Q: How does a binder grip a surface where greasy side chains lie among polar groups and exposed backbone? That is the problem posed by this site on a DUF2147 domain-containing protein from Terriglobus.

The target sequence, possibly one domain of the protein, is: MKYWIACAVLIAAPLAARAASPANAAGIWSTTGEVSGVSVVETCTFTQDADAKIAGSCLVDGKAYPTTGTVKEETVTWQHGGNYQGTDFIITYTGKLGTDGAITGTMGVDPFNVDGSFTSKKAAK

The starting minibinder, 67 residues long, is: SLKEILIEETETTIKTAFDDSLAFVKEEKRRRPELSKEELEENKETRKAMFRNILSNMKKLHELENQ

Backbone model:
Amino acid sequence: MKYWIACAVLIAAPLAARAASPANAAGIWSTTGEVSGVSVVETCTFTQDADAKIAGSCLVDGKAYPTTGTVKEETVTWQHGGNYQGTDFIITYTGKLGTDGAITGTMGVDPFNVDGSFTSKKAAK
Amino acid sequence: SLKEILIEETETTIKTAFDDSLAFVKEEKRRRPELSKEELEENKETRKAMFRNILSNMKKLHELENQ
């Protein structure tokens, strides 16, 4: 009985938490990217809650867009959009946070069904 | 003024470009089961070009508004 309990404690896997912890995407992010050959630049300010939900805004050409998103492990997804003359559109970013601290991935624009790529780097405080 | 005329023309161009892009995507979606691999690739390039035109004109409008 002693060795059963001691063995279970001694064999506790050091990697038990490796798949459960979402990355931390809170902060100020400088994003550069390209959609359809056109450069995109924006700055986003994110908070992240205990449920790994992102909230904040992205500044594009001097205009702030309310932004929401989620984090699952190293995958960071966020979206913002607007309305132009009665037409709603959404830009969705899906990327992975690398060991260098950058997020890289793809962006899509609905309903136009086009995509692009981006890199986001965390801005200094 | 000339600036106001250019702004209005650019706004109209953006509206038309939006409508054209949305109509193209709607028609492509309707026809997708009928399209060849080659046609799908051509349509992808067309969607990209239409969207590029939208973005270019939105940038032009922003520059005009900030003169």

A: It has to cover the nonpolar surface without stranding polar groups that would otherwise bond to water. This binder sets two helices against the target's strands and loops, including Tyr84, Phe112 and several valines. All structures here are computed rather than measured, as is every verdict on whether binding rises, falls or holds. Each design is compared with the parent sequence, meaning the best so far.

Q: With Lys48→Thr, is the binder predicted to become less sticky toward the target?

A: No, about equally sticky, so the parent sequence stays. In helix 2, Lys48 touches target Ser36 and hydrogen-bonds to it through its own backbone. Threonine keeps the touch without the bond, which suggests that the bond is dispensable here.

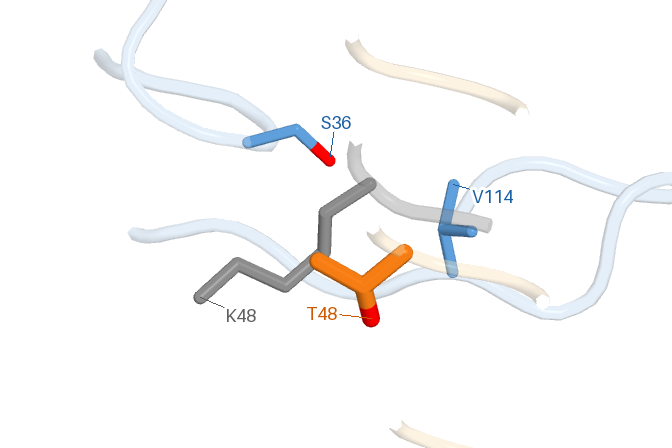
Lys48→Thr beside target Ser36 and Val114, with the old side chain gray, the new one orange and target residues blue. Throughout, dashed lines are the polar contacts of just the one model drawn; the discussion ignores those that don't recur across predictions.

Q: Hypothetically, would Leu6→Glu make binding worse or better?

A: Neither, by prediction, and it is not kept. This helix 1 position has no lasting contact with the target as either residue, which probably explains why adding a charge matters so little.

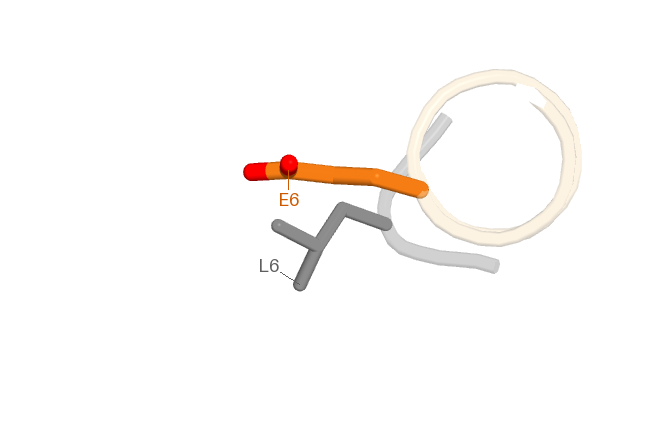
Leu6→Glu, with no target residue near enough to be drawn.

Q: What does Lys15→Asp do to the modelled strength of the complex?

A: It weakens it greatly and is dropped. Lys15, in helix 1, rests against target Gln85. The aspartate design cannot be placed reliably on the target, so blaming its negative charge is only an inference.

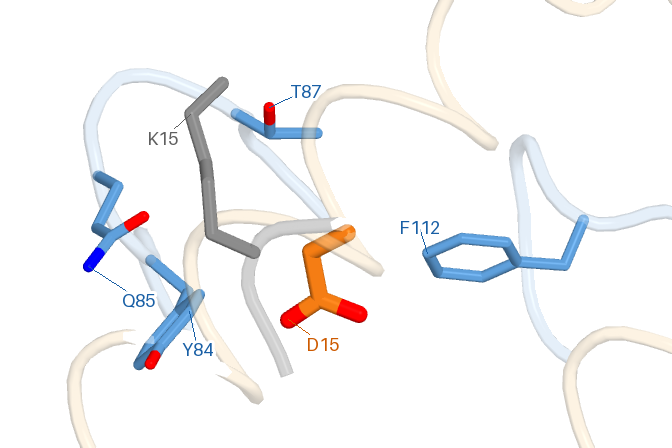
Lys15→Asp laid onto the earlier design's pose, with target Tyr84, Gln85, Thr87 and Phe112.

Q: Does Arg47→Ile make the binder less sticky?

A: Yes, it is predicted to be less sticky, so arginine stays. From helix 2, Arg47 lies against target Asn113 and hydrogen-bonds to its backbone. An isoleucine side chain cannot make that bond, a plausible cause, though how this design sits on the target is uncertain.

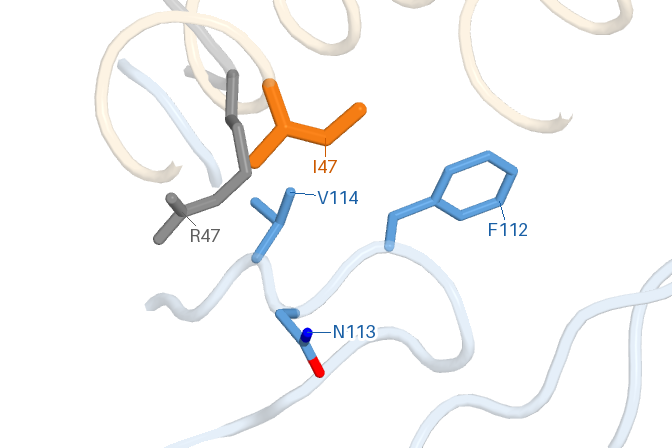
Arg47→Ile with target Phe112, Asn113 and Val114.

Q: Would Ser56→Leu make for worse binding or better?

A: Far better, in the prediction, and this design becomes the parent sequence. Ser56, in helix 2, has no settled contact with the target, whereas leucine reaches target Val38. Nearby, binder Arg52 gains a hydrogen bond to the backbone of target Gly37, and binder Leu55 now meets target Val35. Covering the valine with a nonpolar side chain seems to seat this whole stretch of helix more snugly.

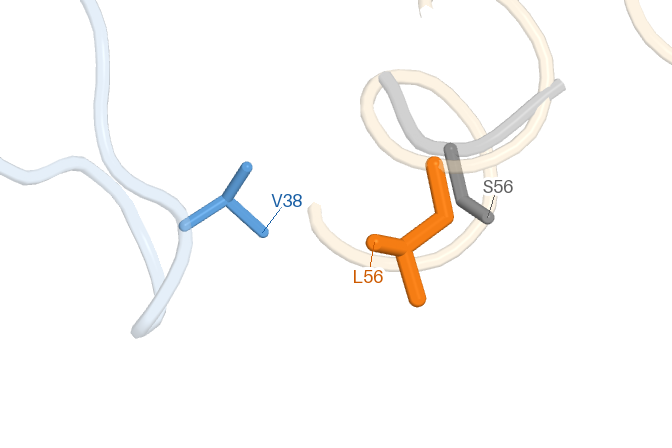
Ser56→Leu with target Val38.

Q: How does Phe18→Arg affect the strength of the complex?

A: It is expected to weaken it and is set aside. In the parent sequence, Phe18 of helix 1 nestles among target Tyr84, Thr87, Phe89 and Phe112. Of these, arginine keeps only Phe112, while forming a salt bridge with target Asp88. Binder Lys48 gains contact with target Ser36, but binder Ile14 and Leu55 lose target Tyr84 and Val35, respectively. The charge pair apparently cannot repay the lost nonpolar packing.

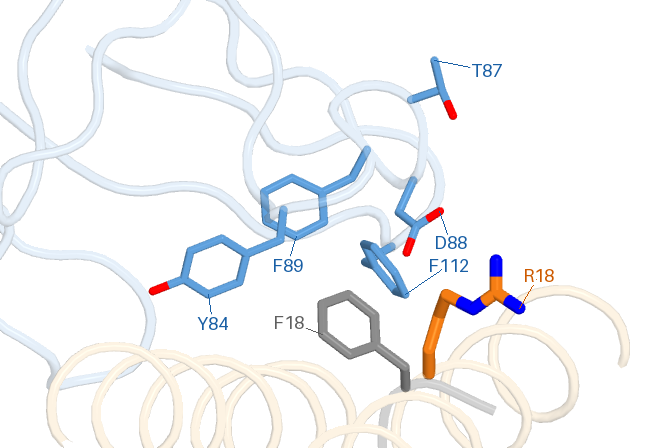
Phe18→Arg with target Tyr84, Thr87, Asp88, Phe89 and Phe112.

Q: With Lys15→Thr, does the binder lose stickiness?

A: No, predicted binding is about the same, and lysine stays. Here Lys15 touches target Gln85 and hydrogen-bonds to target Thr87, while threonine bonds to Gln85 instead. Neither length nor positive charge seems essential, so aspartate's trouble may well be its negative charge.

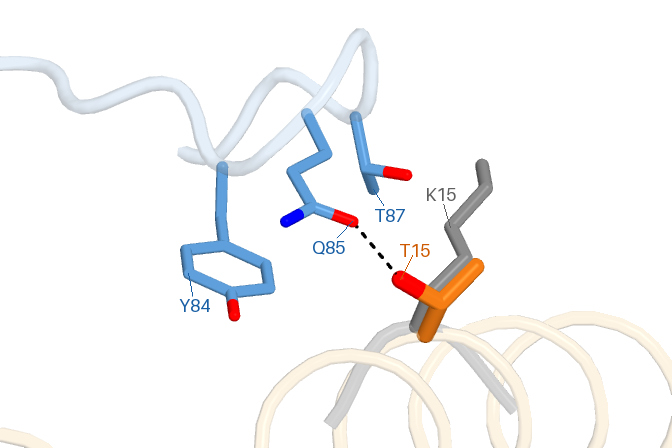
Lys15→Thr with target Tyr84, Gln85 and Thr87.

Q: Would the binder be worse or better with Ser21→Tyr?

A: Far worse at binding, as computed, so serine remains. This small helix 1 residue sits against target Phe112. A tyrosine ring may simply not fit, although the design yields no trustworthy arrangement in which to check that.

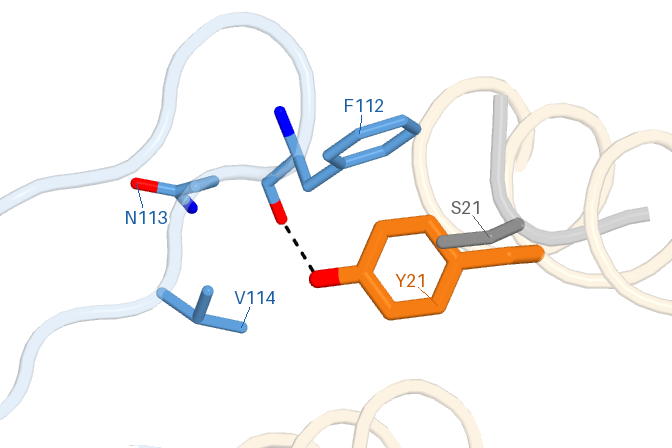
Ser21→Tyr with target Phe112, Asn113 and Val114.

Q: What does Arg47→Leu do to the complex?

A: It weakens the predicted binding and is not adopted. Leucine only grazes target Phe112, Asn113 and Val114, and arginine's bond to the Asn113 backbone is gone. Binder His62 also loses touch with target Asp61. Since isoleucine fares poorly too, the position seems to need arginine's reach and hydrogen bonding.

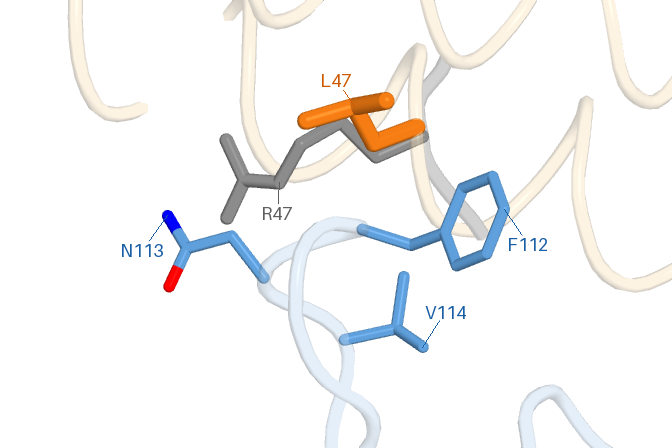
Arg47→Leu with target Phe112, Asn113 and Val114.

Q: Is the Leu55→Arg design less sticky toward the target?

A: Yes, far less by prediction, so leucine stays. From helix 2, Leu55 covers target Val35 and Val38. Arginine retains only Val38, and binder Phe18 parts from target Phe89. The likely cost is putting a charged group against valines that cannot make up for the water it sheds.

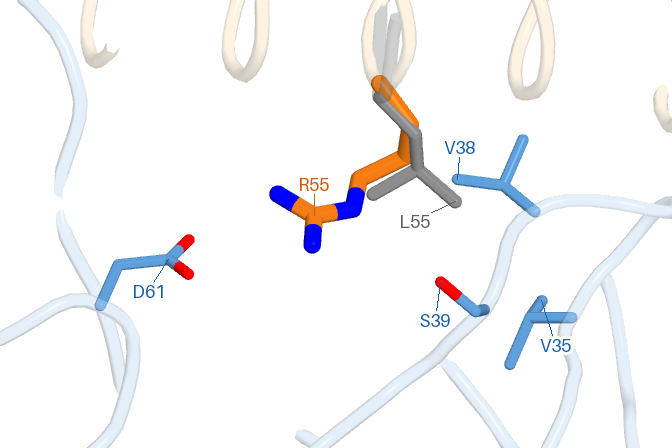
Leu55→Arg with target Val35, Val38, Ser39 and Asp61.

Q: Hypothetically, does Ser21→Asn hurt binding or help it?

A: Neither, as modelled, and the parent sequence is unchanged. Asparagine meets target Phe112 as serine does, so there appears to be room for a slightly larger polar side chain.

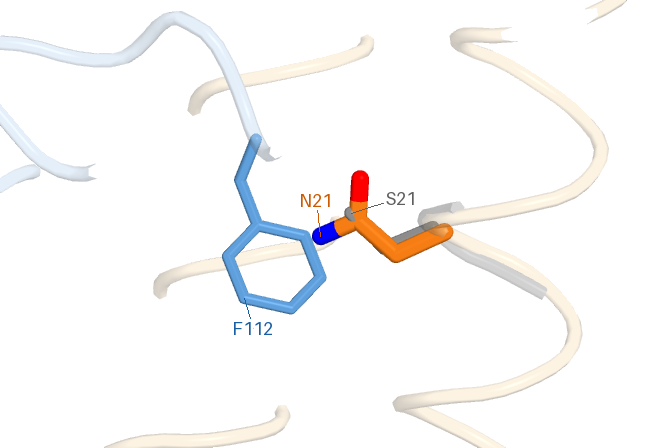
Ser21→Asn with target Phe112.

Q: What happens to the strength of the complex with Phe18→Met?

A: It is predicted to rise, and Met18 joins Leu56 in the parent sequence. Methionine keeps contact with target Tyr84, Thr87 and Phe112 but not Phe89, so the contacts alone do not explain the gain. Perhaps a flexible chain that stays nonpolar, unlike arginine, fits between the target's rings more comfortably than a rigid ring does.

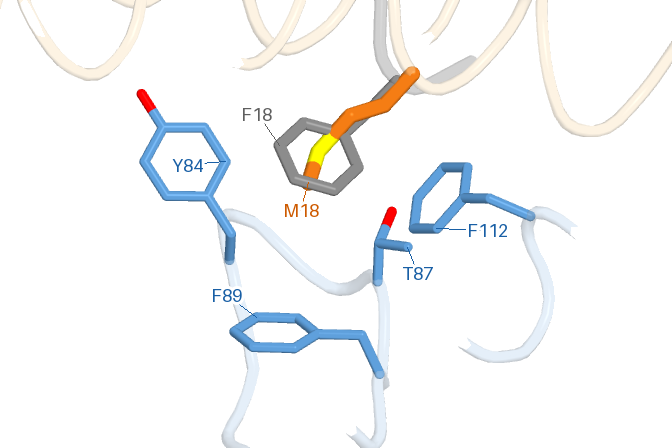
Phe18→Met with target Tyr84, Thr87, Phe89 and Phe112.

Q: Does Met58→Phe leave the binder less sticky?

A: No, it is computed to be stickier, and the replacement is carried forward. Both side chains reach from helix 2 to target Tyr84, and with phenylalanine the backbone of binder Glu11 gains a hydrogen bond to target Gln85. Ring-against-ring packing may suit the tyrosine here. The opposite exchange helps at binder position 18, so the choice between these residues seems to depend on local shape.

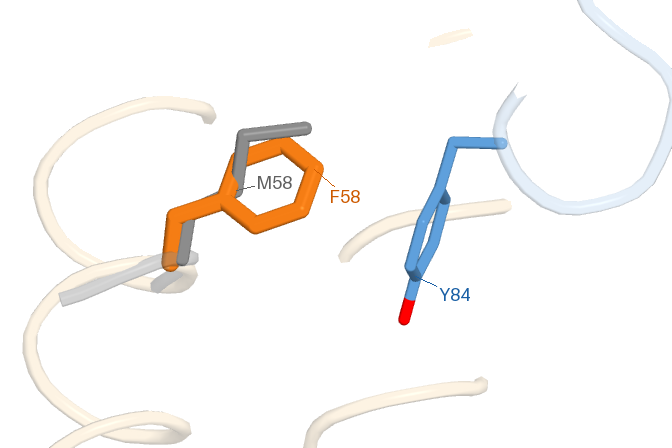
Met58→Phe with target Tyr84.

Q: Would Arg52→Lys make binding worse or better?

A: Neither is predicted, so arginine is retained. Arg52, in helix 2, leans on target Val38 and hydrogen-bonds to the backbone of target Ser36 and Gly37. Lysine keeps only the Val38 contact, suggesting that those bonds can be spared when the side chain remains long, flexible and positive.

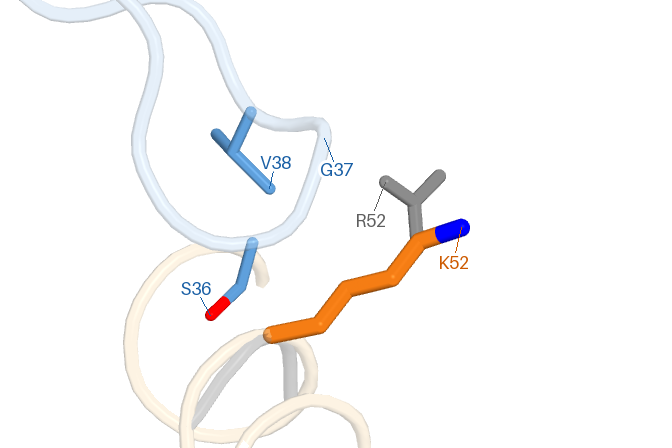
Arg52→Lys with target Ser36, Gly37 and Val38.

Q: What does His62→Arg do to the predicted strength of the complex?

A: Nothing notable, and histidine stays. Either residue, late in helix 2, lies against target Asp61. Arginine might seem a natural partner for that acid, but no salt bridge appears in the model.

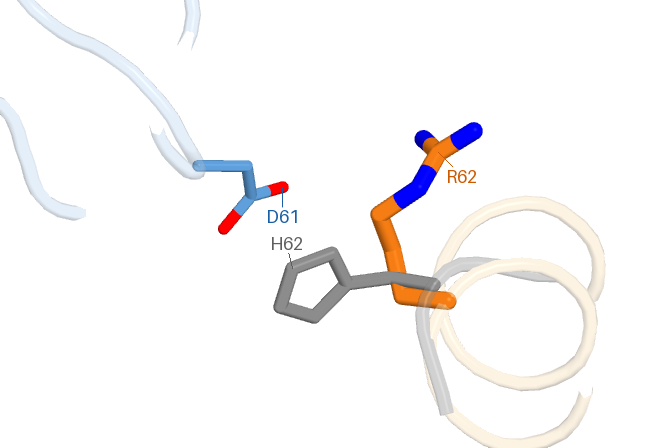
His62→Arg with target Asp61.

Q: With Arg52→Ile, does the binder become less sticky?

A: Yes, predicted binding falls sharply, and the design is dropped. Isoleucine touches target Val35 and Val38 but loses arginine's bonds to the target backbone. Binder Lys48 also loses its backbone bond to target Ser36, binder Leu55 trades target Val35 for Val40, and binder Lys59 leaves target Val38. Because lysine is tolerated, losing arginine's own bonds is unlikely to be the whole cause. A short, branched, uncharged residue may shift how the helix sits.

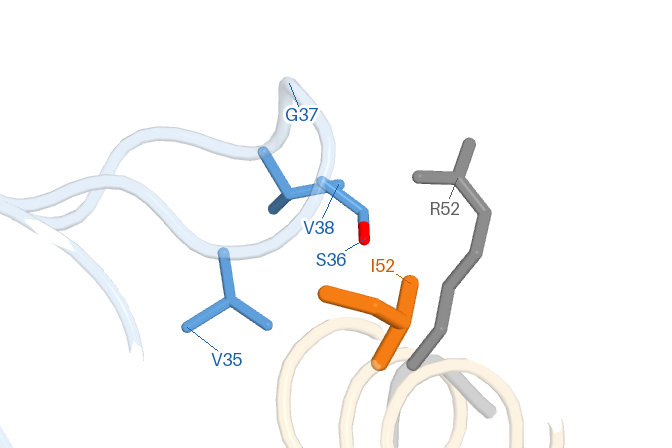
Arg52→Ile with target Val35, Ser36, Gly37 and Val38.

Q: Would Ser21→Leu make this a worse binder or a better one?

A: Worse, according to the prediction, so serine stays. Leucine still touches target Phe112, but binder Ile54 no longer does. With asparagine tolerated and tyrosine strongly disfavored, the inference is that bulkier, greasier residues here disturb the packing around that ring.

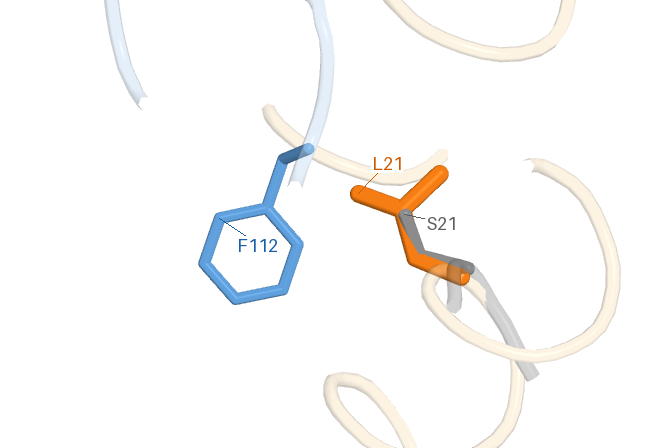
Ser21→Leu with target Phe112.

Q: Which design ranks highest overall?

A: The one combining Ser56→Leu, Phe18→Met and Met58→Phe. It is predicted to bind far better than the start, and its interface is modelled with confidence.

Its sequence is: SLKEILIEETETTIKTAMDDSLAFVKEEKRRRPELSKEELEENKETRKAMFRNILLNFKKLHELENQ

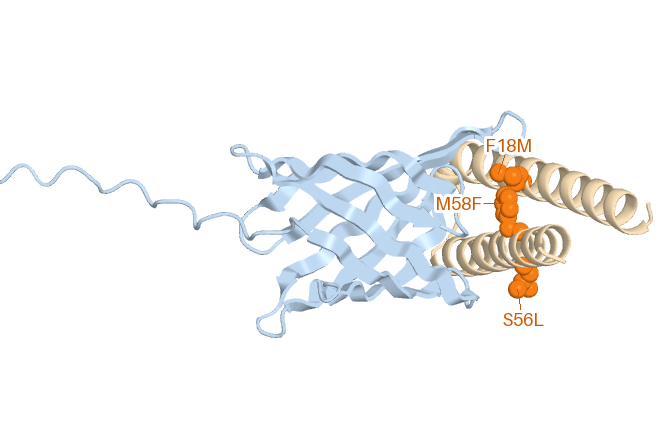
The whole final complex, with the target pale blue, the binder pale orange and the side chains that differ from the start as orange spheres.

Q: So what does this target want from a binder?

A: The predictions favor nonpolar cover for its valines and aromatic rings. Binder Leu55 and Leu56 cover target Val38, with Leu55 also reaching Val35. Methionine is preferred at binder position 18, among target Tyr84, Thr87 and Phe112, and phenylalanine at position 58, against Tyr84. Binder Leu22, Val25, Phe51 and Ile54 also surround target Phe112, though no replacement tests them.

Around that core, the predictions favor a compact polar residue at binder position 21, arginine at 47 to reach the backbone of target Asn113, and arginine or lysine at 52. Binder positions 15 and 48 accept threonine, 62 accepts arginine and 6 accepts glutamate, all without clear gain. The replacements to avoid, as modelled, are arginine at 18 or 55, aspartate at 15, leucine or tyrosine at 21, leucine or isoleucine at 47, and isoleucine at 52.